Target, the UPF0102 protein DCF89_09415 from Flavobacteriales: MTRKSAHIAIGRKGEIIALEHLRRQGHEILTTNWRHGKGELDIVSTMDQFIIITEVKTRSDSKYGEPHEDVDNRKQELLEETAEAYVNENCIDLELRFDIISITLQPQLLIDHIEDAF
Starting binder, an 83-residue minibinder and the first baseline: SKLSFPAIYAIAEAGLKKVKTKEEFIELVLEIYKLFLDNGYDQESAFLLTMAIFLDEIISYGLADEIDDILEEYYEKYKKENQ

Computed backbone of the complex, before any changes:
Amino acid sequence: MTRKSAHIAIGRKGEIIALEHLRRQGHEILTTNWRHGKGELDIVSTMDQFIIITEVKTRSDSKYGEPHEDVDNRKQELLEETAEAYVNENCIDLELRFDIISITLQPQLLIDHIEDAF
Amino acid sequence: SKLSFPAIYAIAEAGLKKVKTKEEFIELVLEIYKLFLDNGYDQESAFLLTMAIFLDEIISYGLADEIDDILEEYYEKYKKENQ
Repeated sequence: MTRKSAHIAIGRKGEIIALEHLRRQGHEILTTNWRHGKGELDIVSTMDQFIIITEVKTRSDSKYGEPHEDVDNRKQELLEETAEAYVNENCIDLELRFDIISITLQPQLLIDHIEDAF
Repeated sequence: SKLSFPAIYAIAEAGLKKVKTKEEFIELVLEIYKLFLDNGYDQESAFLLTMAIFLDEIISYGLADEIDDILEEYYEKYKKENQ
């Protein structure tokens, strides 16, 4: 990886924090921001015989109300379809698991990782 | 005892409140990068997390094109001093 191509994408702070959280938990990261059709997978990783799709939600401050931690049914269906496309394209025969990581940056950093969220 | 990522993040946030100059900001960035390295993060993880913490300020101080080289130069010194 060249240092110029490793420039951190502006506005992606939460996703970088989530990625490193997953690595420290023992995930092997396969790809990020994978797109297929209308869908996007934020983080794709593997651990314990699963392919794990992690949706990242970031808010700058807890005082702006509580973000909805759940992913609505339409989004869930799209993520499931997009994840199926990923495993088919890469010839992967592992079970899918869907996680949510919620990150609050202020007043202090909070990381809430919901495994097997849906 | 190793510092947690939230603890390092809190130290960085507290330091930002005290920074008044570009030089002071660079010193803080290097301090936080060193904290990650001292607490068991490899070079890539330490780099990415440091960049994520300070992203807005790096842009605001006009450091976007320089910061990679600044951190690499520091890491070469760090590596020699800790080998």

Every structure and every binding outcome below is computed; none is measured in a laboratory. The site on the target is a largely helical stretch from Lys4 to Arg24, joined by a second segment from Leu105 to Ile111. It mixes greasy residues (Ile10, Ile16, Ile17, Leu109) with charged ones (Lys4, Lys13, Glu20, Arg23, Arg24). In the starting model, the binder's helix 1 lies against the second segment through Phe5 and Tyr9, while its helix 3 runs along the first through Ser45, Leu49, Ala52, Leu55 and Ile59. Each design below is compared with the baseline, the best design so far.

The first design combines three substitutions: E13T, S45N and A64S. In the baseline, Glu13 on helix 1 only grazes the target's Gln106, Ser45 on helix 3 hydrogen-bonds to the target's Glu20, and Ala64, in a loop, has no steady target contact. Explain whether the E13T, S45N, A64S variant is predicted to gain or lose affinity for the target compared with the baseline.

Result: It is predicted to lose affinity, so the baseline stands. The model no longer places the binder with confidence, so no new contacts can be read. Losing the Ser45 bond to Glu20 may contribute, but three substitutions arrive together and none can be blamed alone.

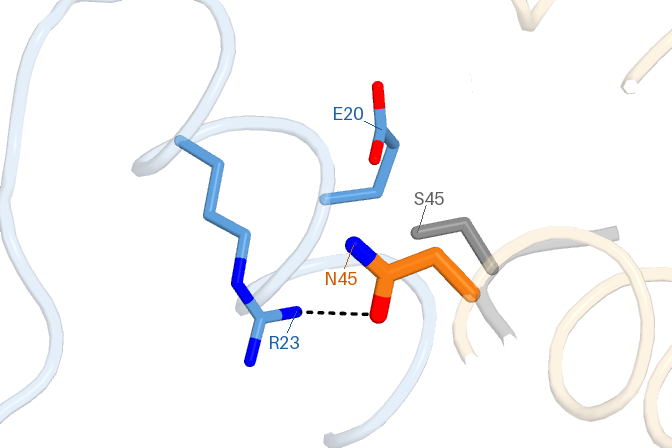
Close-up of S45N, with the target's Glu20 and Arg23 in blue, the old side chain in gray and the new one in orange. The close-ups each come from a single predicted structure, whose polar contacts are dashed; the description keeps to bonds found in a majority of the models.

The next design carries A64S alone, in the loop where Ala64 has no steady contact with the target. I'd be thankful if you could tell me whether this variant is predicted to lose or gain affinity relative to the baseline.

Result: Neither gain nor loss is predicted, and the baseline is kept. Ser64 also lacks a steady target contact, which fits the flat outcome. The previous design's predicted loss therefore probably comes from E13T, S45N or the combination.

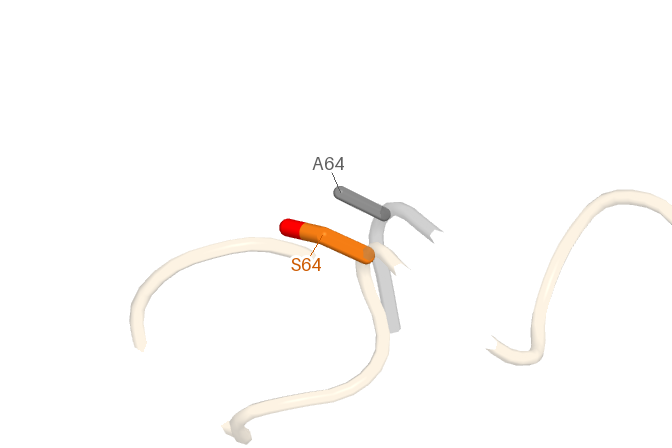
Close-up of A64S, where no target residue is close enough to be drawn.

Tyr9 sits on helix 1, its ring resting against the target's Leu109. Is any binding penalty predicted from Y9K?

Result: Yes, a large predicted penalty; Tyr9 stays. The model loses its confident placement of the binder. A likely reason is that lysine brings a charge, and no aromatic ring, to a spot beside greasy Leu109.

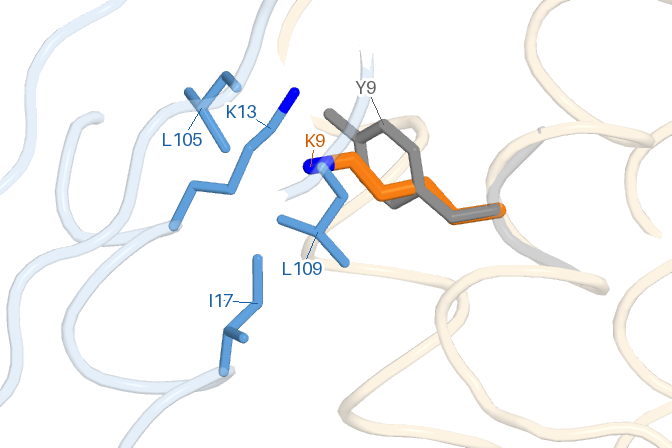
Close-up of Y9K, the variant laid onto the earlier design's pose, with the target's Lys13, Ile17, Leu105 and Leu109.

Ile59, on helix 3, lies against the target's Ile10. What is predicted to happen to binding if we go with I59V?

Result: Nothing much; predicted binding is roughly unchanged, and the substitution is not carried forward here. Val59 has no steady contact with the target in this model, yet the outcome holds. Valine is only slightly smaller than isoleucine and just as greasy, so the change is probably too mild to matter.

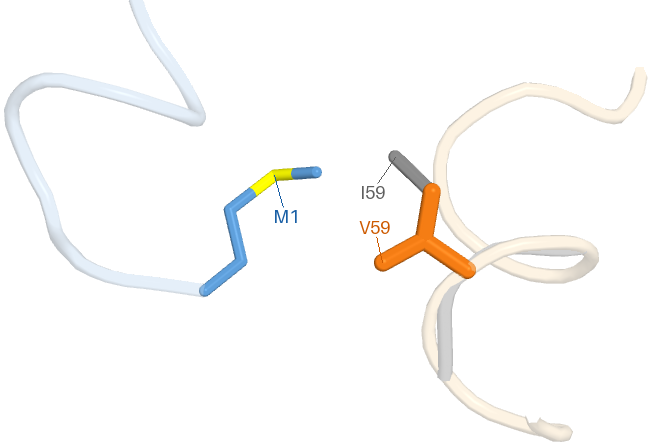
Close-up of I59V, the old binder laid onto the new pose, with the target's Met1.

Now I59V returns with two partners, L55I and A64I. Leu55, on helix 3, touches the target's Ala9 and Ile10; Ile59 touches Ile10; Ala64, in its loop, touches nothing steadily. Can L55I, I59V, A64I be regarded as beneficial for predicted engagement of the target?

Result: Yes, it is predicted to be beneficial, and by a large margin. All three substitutions enter the baseline. Ile55 now reaches Ala6, Ala9, Ile10 and Lys13, Val59 keeps Ile10, and Ile64 meets Ala6, His7 and Ile10. Elsewhere, the binder's Phe47 gains Lys4, Asp56 forms a salt bridge with Lys13, and Asp68 meets Ser5. Added greasy contact is a plausible reason. Since I59V alone is neutral, the gain likely needs L55I, A64I or both, but the two are not separated.

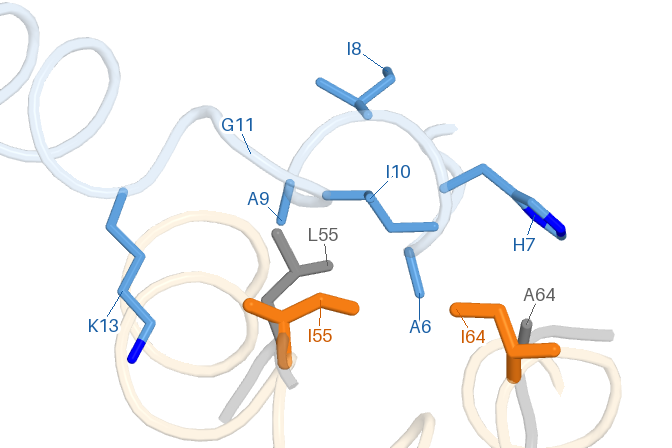
Close-up of L55I and A64I, with the target's Ala6, His7, Ile8, Ala9, Ile10, Gly11 and Lys13.

Glu13, on helix 1, still only grazes the target's Gln106. Explain whether the E13Q variant is predicted to gain or lose affinity compared with the baseline.

Result: It is predicted to gain affinity, and Gln13 joins the baseline. Gln13 hydrogen-bonds to Gln106, Tyr9 now hydrogen-bonds to the backbone of Leu105, and Leu49 adds contact with Ile17. The inference is that an uncharged amide suits this polar, uncharged neighbor better than a carboxylate does.

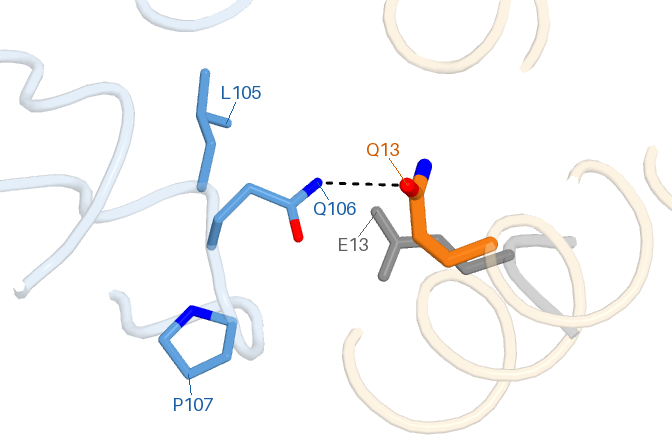
Close-up of E13Q, with the target's Leu105, Gln106 and Pro107.

The next design joins G40W, E44Y and L49K. Gly40, in a loop, sits at the edge of the target's Arg24; Glu44, on helix 3, is just within reach of Arg23; Leu49, also on helix 3, rests on Ile17 and Glu20. Could you tell me whether this variant is predicted to lose or gain affinity relative to the baseline?

Result: It is predicted to lose affinity heavily, and the baseline stays as it was. No trustworthy placement remains. Swapping greasy Leu49 for a charged lysine beside Ile17 may hurt, but the three substitutions are not tested apart.

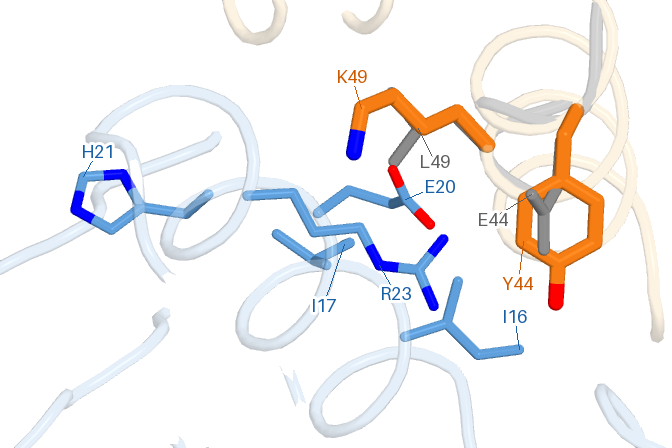
Close-up of E44Y and L49K, the variant laid onto the earlier design's pose, with the target's Ile16, Ile17, Glu20, His21 and Arg23.

Here Y9N comes with M51V and E72D. Tyr9 hydrogen-bonds to the backbone of the target's Leu105 and covers Leu109; Met51, on helix 3, touches Ala6; Glu72, on helix 4, has no steady contact. Is any binding penalty predicted from Y9N, M51V, E72D?

Result: Yes, a large predicted penalty, and none of the three is kept. Asn9 has only a marginal contact with Leu109, and Leu49 loses Ile17. Val51 still touches Ala6, Asp72 gains a salt bridge with Arg3, and Asp65 hydrogen-bonds to His7. Those polar gains evidently do not compensate in the model. Loss of the Tyr9 ring is the likeliest cause, though the combination leaves this unproven.

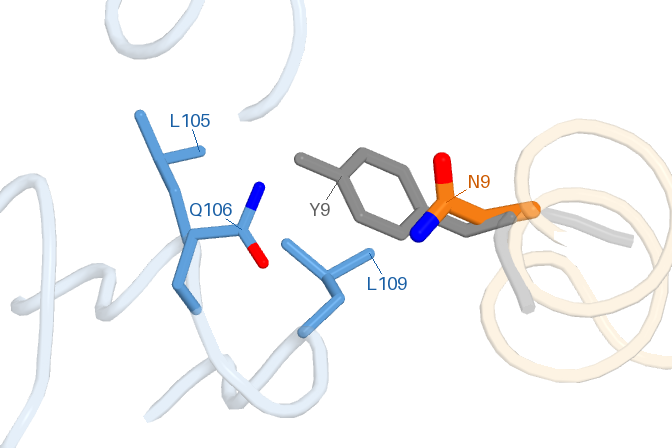
Close-up of Y9N, with the target's Leu105, Gln106 and Leu109.

Phe36, on helix 2, has no steady target contact. What is predicted to happen to binding with F36I?

Result: It is predicted to improve, and Ile36 enters the baseline. Ile36 does not touch the target either. Elsewhere, Pro6 gains Leu109 and Gln13 adds a hydrogen bond to the backbone of Pro107, while Phe5 loses Ile111 and Lys2 comes close to like-charged Arg24. These mixed changes do not clearly explain the gain.

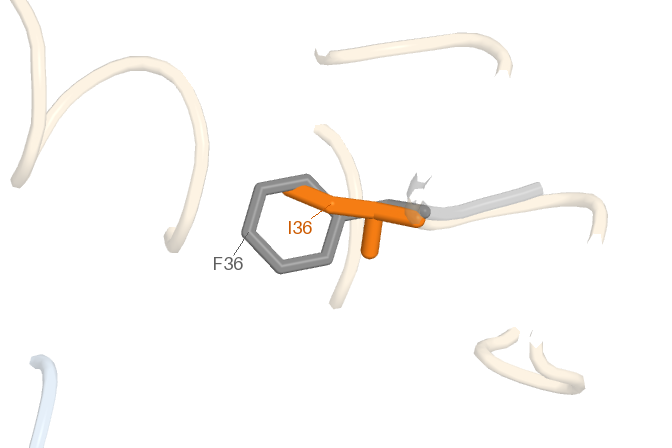
Close-up of F36I, where no target residue is close enough to be drawn.

Leu48, on helix 3, lightly brushes the target's Ile16 and Glu20. Can L48N be regarded as beneficial for predicted engagement of the target?

Result: No, it is predicted to be inconsequential, and Leu48 remains. Asn48 hydrogen-bonds to Glu20, and Glu44 gains a salt bridge with Arg23. Against that, Gln13 loses its bond to the backbone of Pro107 and Glu72 loses its salt bridge with Lys4. Polar gains and losses may roughly cancel.

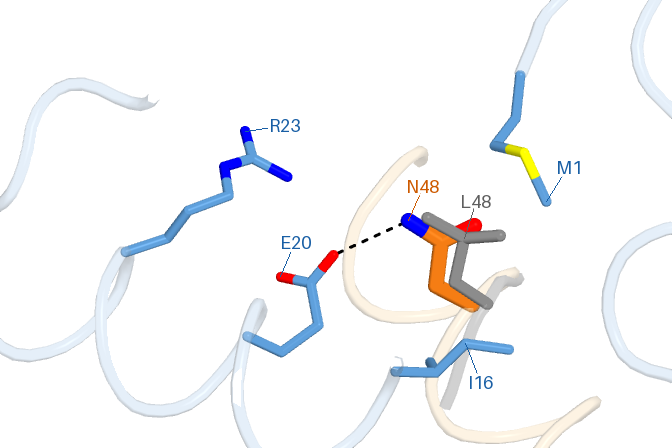
Close-up of L48N, with the target's Met1, Ile16, Glu20 and Arg23.

Three helix 3 substitutions come next: Q43F, E44N and D56Q. Gln43 is marginally near the target's Lys4, Glu44 marginally near Arg23, and Asp56 holds a salt bridge with Lys13. Explain whether this variant is predicted to gain or lose affinity compared with the baseline.

Result: It is predicted to lose affinity, by a wide margin, and the baseline is retained. The binder has no reliable placement. Two acidic side chains facing basic target residues are gone, which may well weaken attraction, but the shares of the three are unknown.

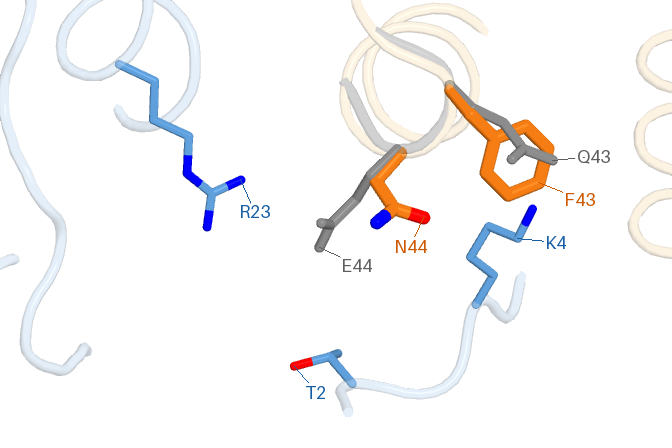
Close-up of E44N and Q43F, the variant laid onto the earlier design's pose, with the target's Thr2, Lys4 and Arg23.

Back to Tyr9, which bonds to the backbone of Leu105 and covers Leu109. Could you tell me whether the Y9E variant is predicted to lose or gain affinity relative to the baseline?

Result: It is predicted to lose affinity, again by a large amount, so Tyr9 stays. Confidence in the pose disappears. Like lysine, glutamate offers a charge instead of an aromatic surface for Leu109, so the sign of the charge seems not to be the issue.

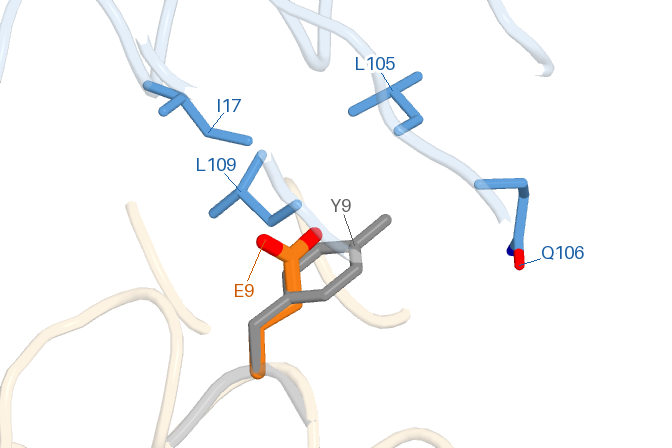
Close-up of Y9E, the variant laid onto the earlier design's pose, with the target's Ile17, Leu105, Gln106 and Leu109.

Phe47, on helix 3, sits against the target's Lys4, Ser5 and Ala6. Is any binding penalty predicted from F47W?

Result: None, and no bonus either; Phe47 is kept. Trp47 holds all three contacts and adds Ile8, while Lys2 is no longer close to Arg24. One large aromatic replaces another, which probably explains why little changes.

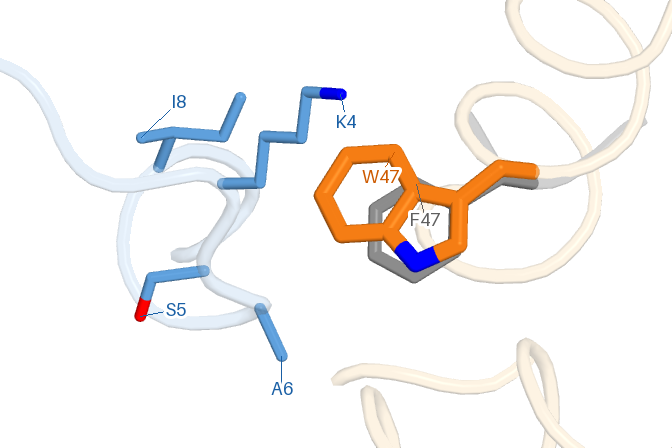
Close-up of F47W, with the target's Lys4, Ser5, Ala6 and Ile8.

What is predicted to happen to binding if we go with Y9R, giving up the same Leu105 backbone bond and Leu109 contact?

Result: Predicted binding gets much weaker, and the baseline is unchanged. The model cannot settle on a pose. Arginine is long, but it is charged and lacks the ring, consistent with the lysine and glutamate results.

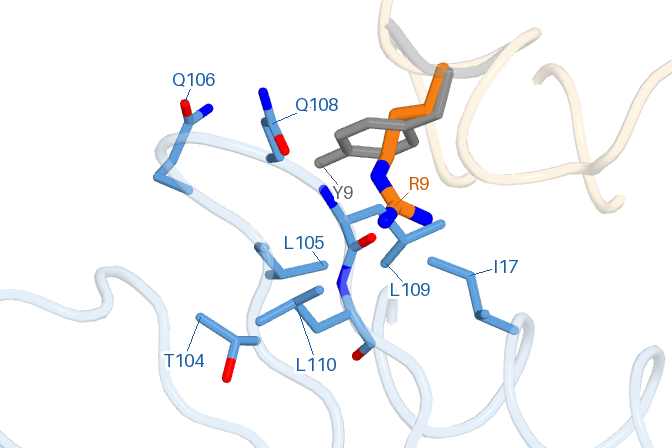
Close-up of Y9R, the variant laid onto the earlier design's pose, with the target's Ile17, Thr104, Leu105, Gln106, Gln108, Leu109 and Leu110.

Ala52, on helix 3, nestles against the target's Ile16 and Ile17. Can A52W be regarded as beneficial for predicted engagement of the target?

Result: No, it is predicted to be strongly detrimental, and Ala52 stays. Trp52 touches Ile17 and Leu105 and hydrogen-bonds to the backbone of Lys13, but the whole pose shifts. Tyr9 loses its bond to Leu105, and Gln13 loses those to Gln106 and Pro107. The bulky side chain is probably too large for this close-fitting position.

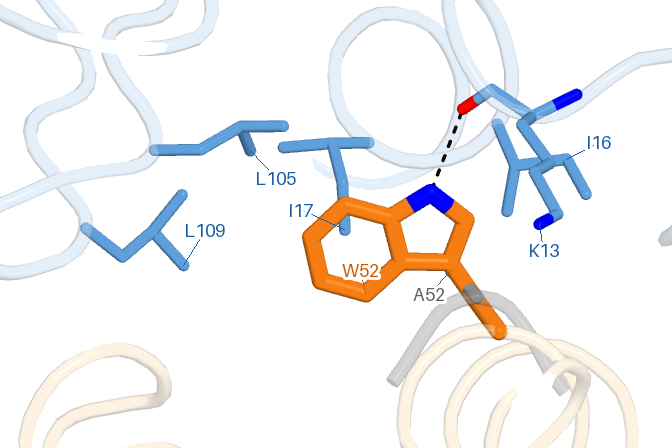
Close-up of A52W, with the target's Lys13, Ile16, Ile17, Leu105 and Leu109.

This design combines G15I, Q43K and I64A. Gly15, on helix 1, has no steady target contact; Gln43, on helix 3, is at the margin of Lys4; Ile64, in its loop, covers Ala6 and His7. Explain whether the variant is predicted to gain or lose affinity compared with the baseline.

Result: It is predicted to lose affinity, and none of the three is adopted. None of the new side chains has a steady target contact, and the hydrogen bonds of Tyr9 and Gln13 vanish as well. Trimming Ile64 removes greasy contact, a plausible contributor, but the substitutions are not separated.

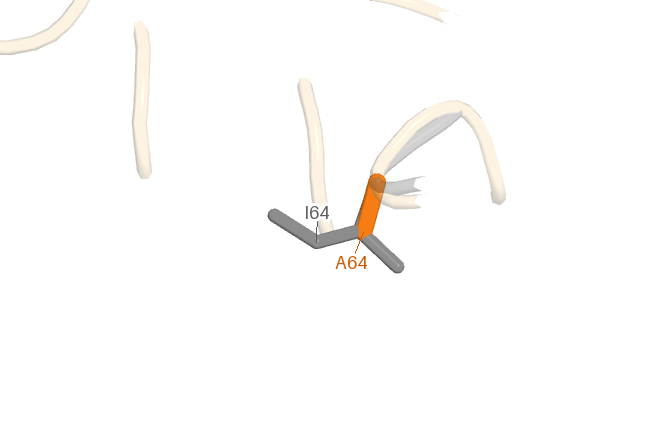
Close-up of I64A, the old binder laid onto the new pose, where no target residue is close enough to be drawn.

Leu48 is tried again, from its light contact with Ile16 and Glu20. Could you tell me whether the L48M variant is predicted to lose or gain affinity relative to the baseline?

Result: Neither; predicted affinity is conserved, and Leu48 remains. Met48 touches Ile8 and Ile16, while Gln13 loses its bond to the backbone of Pro107. Both side chains are greasy and similar in size, so a small effect is unsurprising.

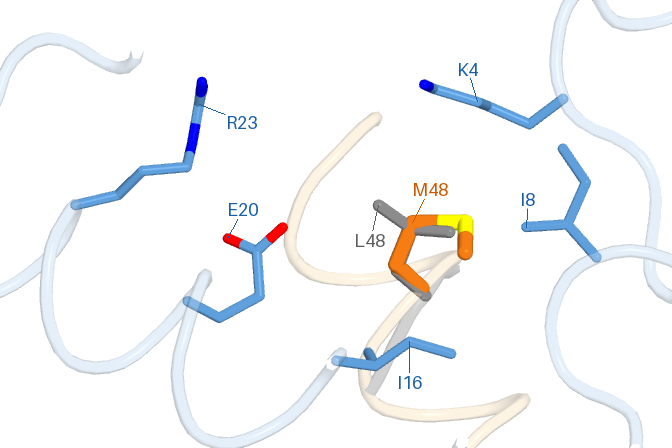
Close-up of L48M, with the target's Lys4, Ile8, Ile16, Glu20 and Arg23.

The best design overall is thus the one completed by F36I. It carries E13Q, F36I, L55I, I59V and A64I, and is predicted to bind far better than the starting design.

Final binder: SKLSFPAIYAIAQAGLKKVKTKEEFIELVLEIYKLILDNGYDQESAFLLTMAIFIDEIVSYGLIDEIDDILEEYYEKYKKENQ

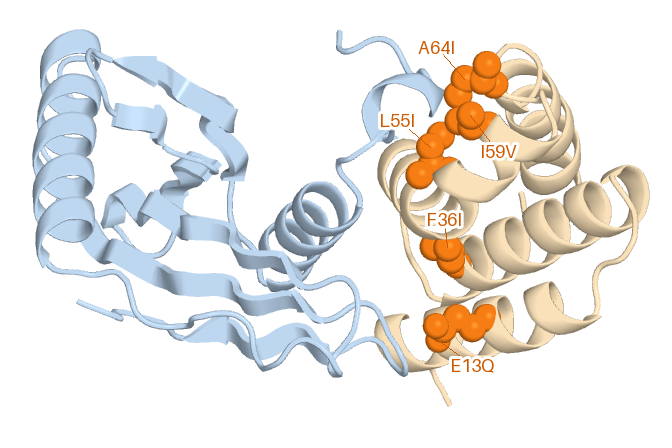
The whole final complex, with the target in pale blue, the binder in pale orange and the side chains that differ from the start as orange spheres.

What does this target want from a binder? The predictions favor, most clearly, a tyrosine at position 9, where the ring covers Leu109 and the side chain bonds to the backbone of Leu105. Lysine, glutamate and arginine each fail there alone, and asparagine fails in company, so charged replacements are best avoided. At position 13 they favor glutamine over glutamate, beside Gln106. Position 52 calls for something small against Ile16 and Ile17; tryptophan is the one alternative tried, and it disrupts the pose.

Around Ala6 and Ile10, the predictions favor isoleucine at 55 and 64, though their benefit appears only jointly. Position 59 accepts isoleucine or valine. Position 47 wants a large aromatic, phenylalanine or tryptophan, and position 48 tolerates leucine, methionine or asparagine.

More tentatively, it seems wise to keep Asp56 opposite Lys13, Glu44 near Arg23, Ser45 bonded to Glu20 and Leu49 against Ile17, since changes there fare badly only in combinations. Finally, F36I is a reminder that a position without target contact can still matter to the prediction, even when the contacts do not say why.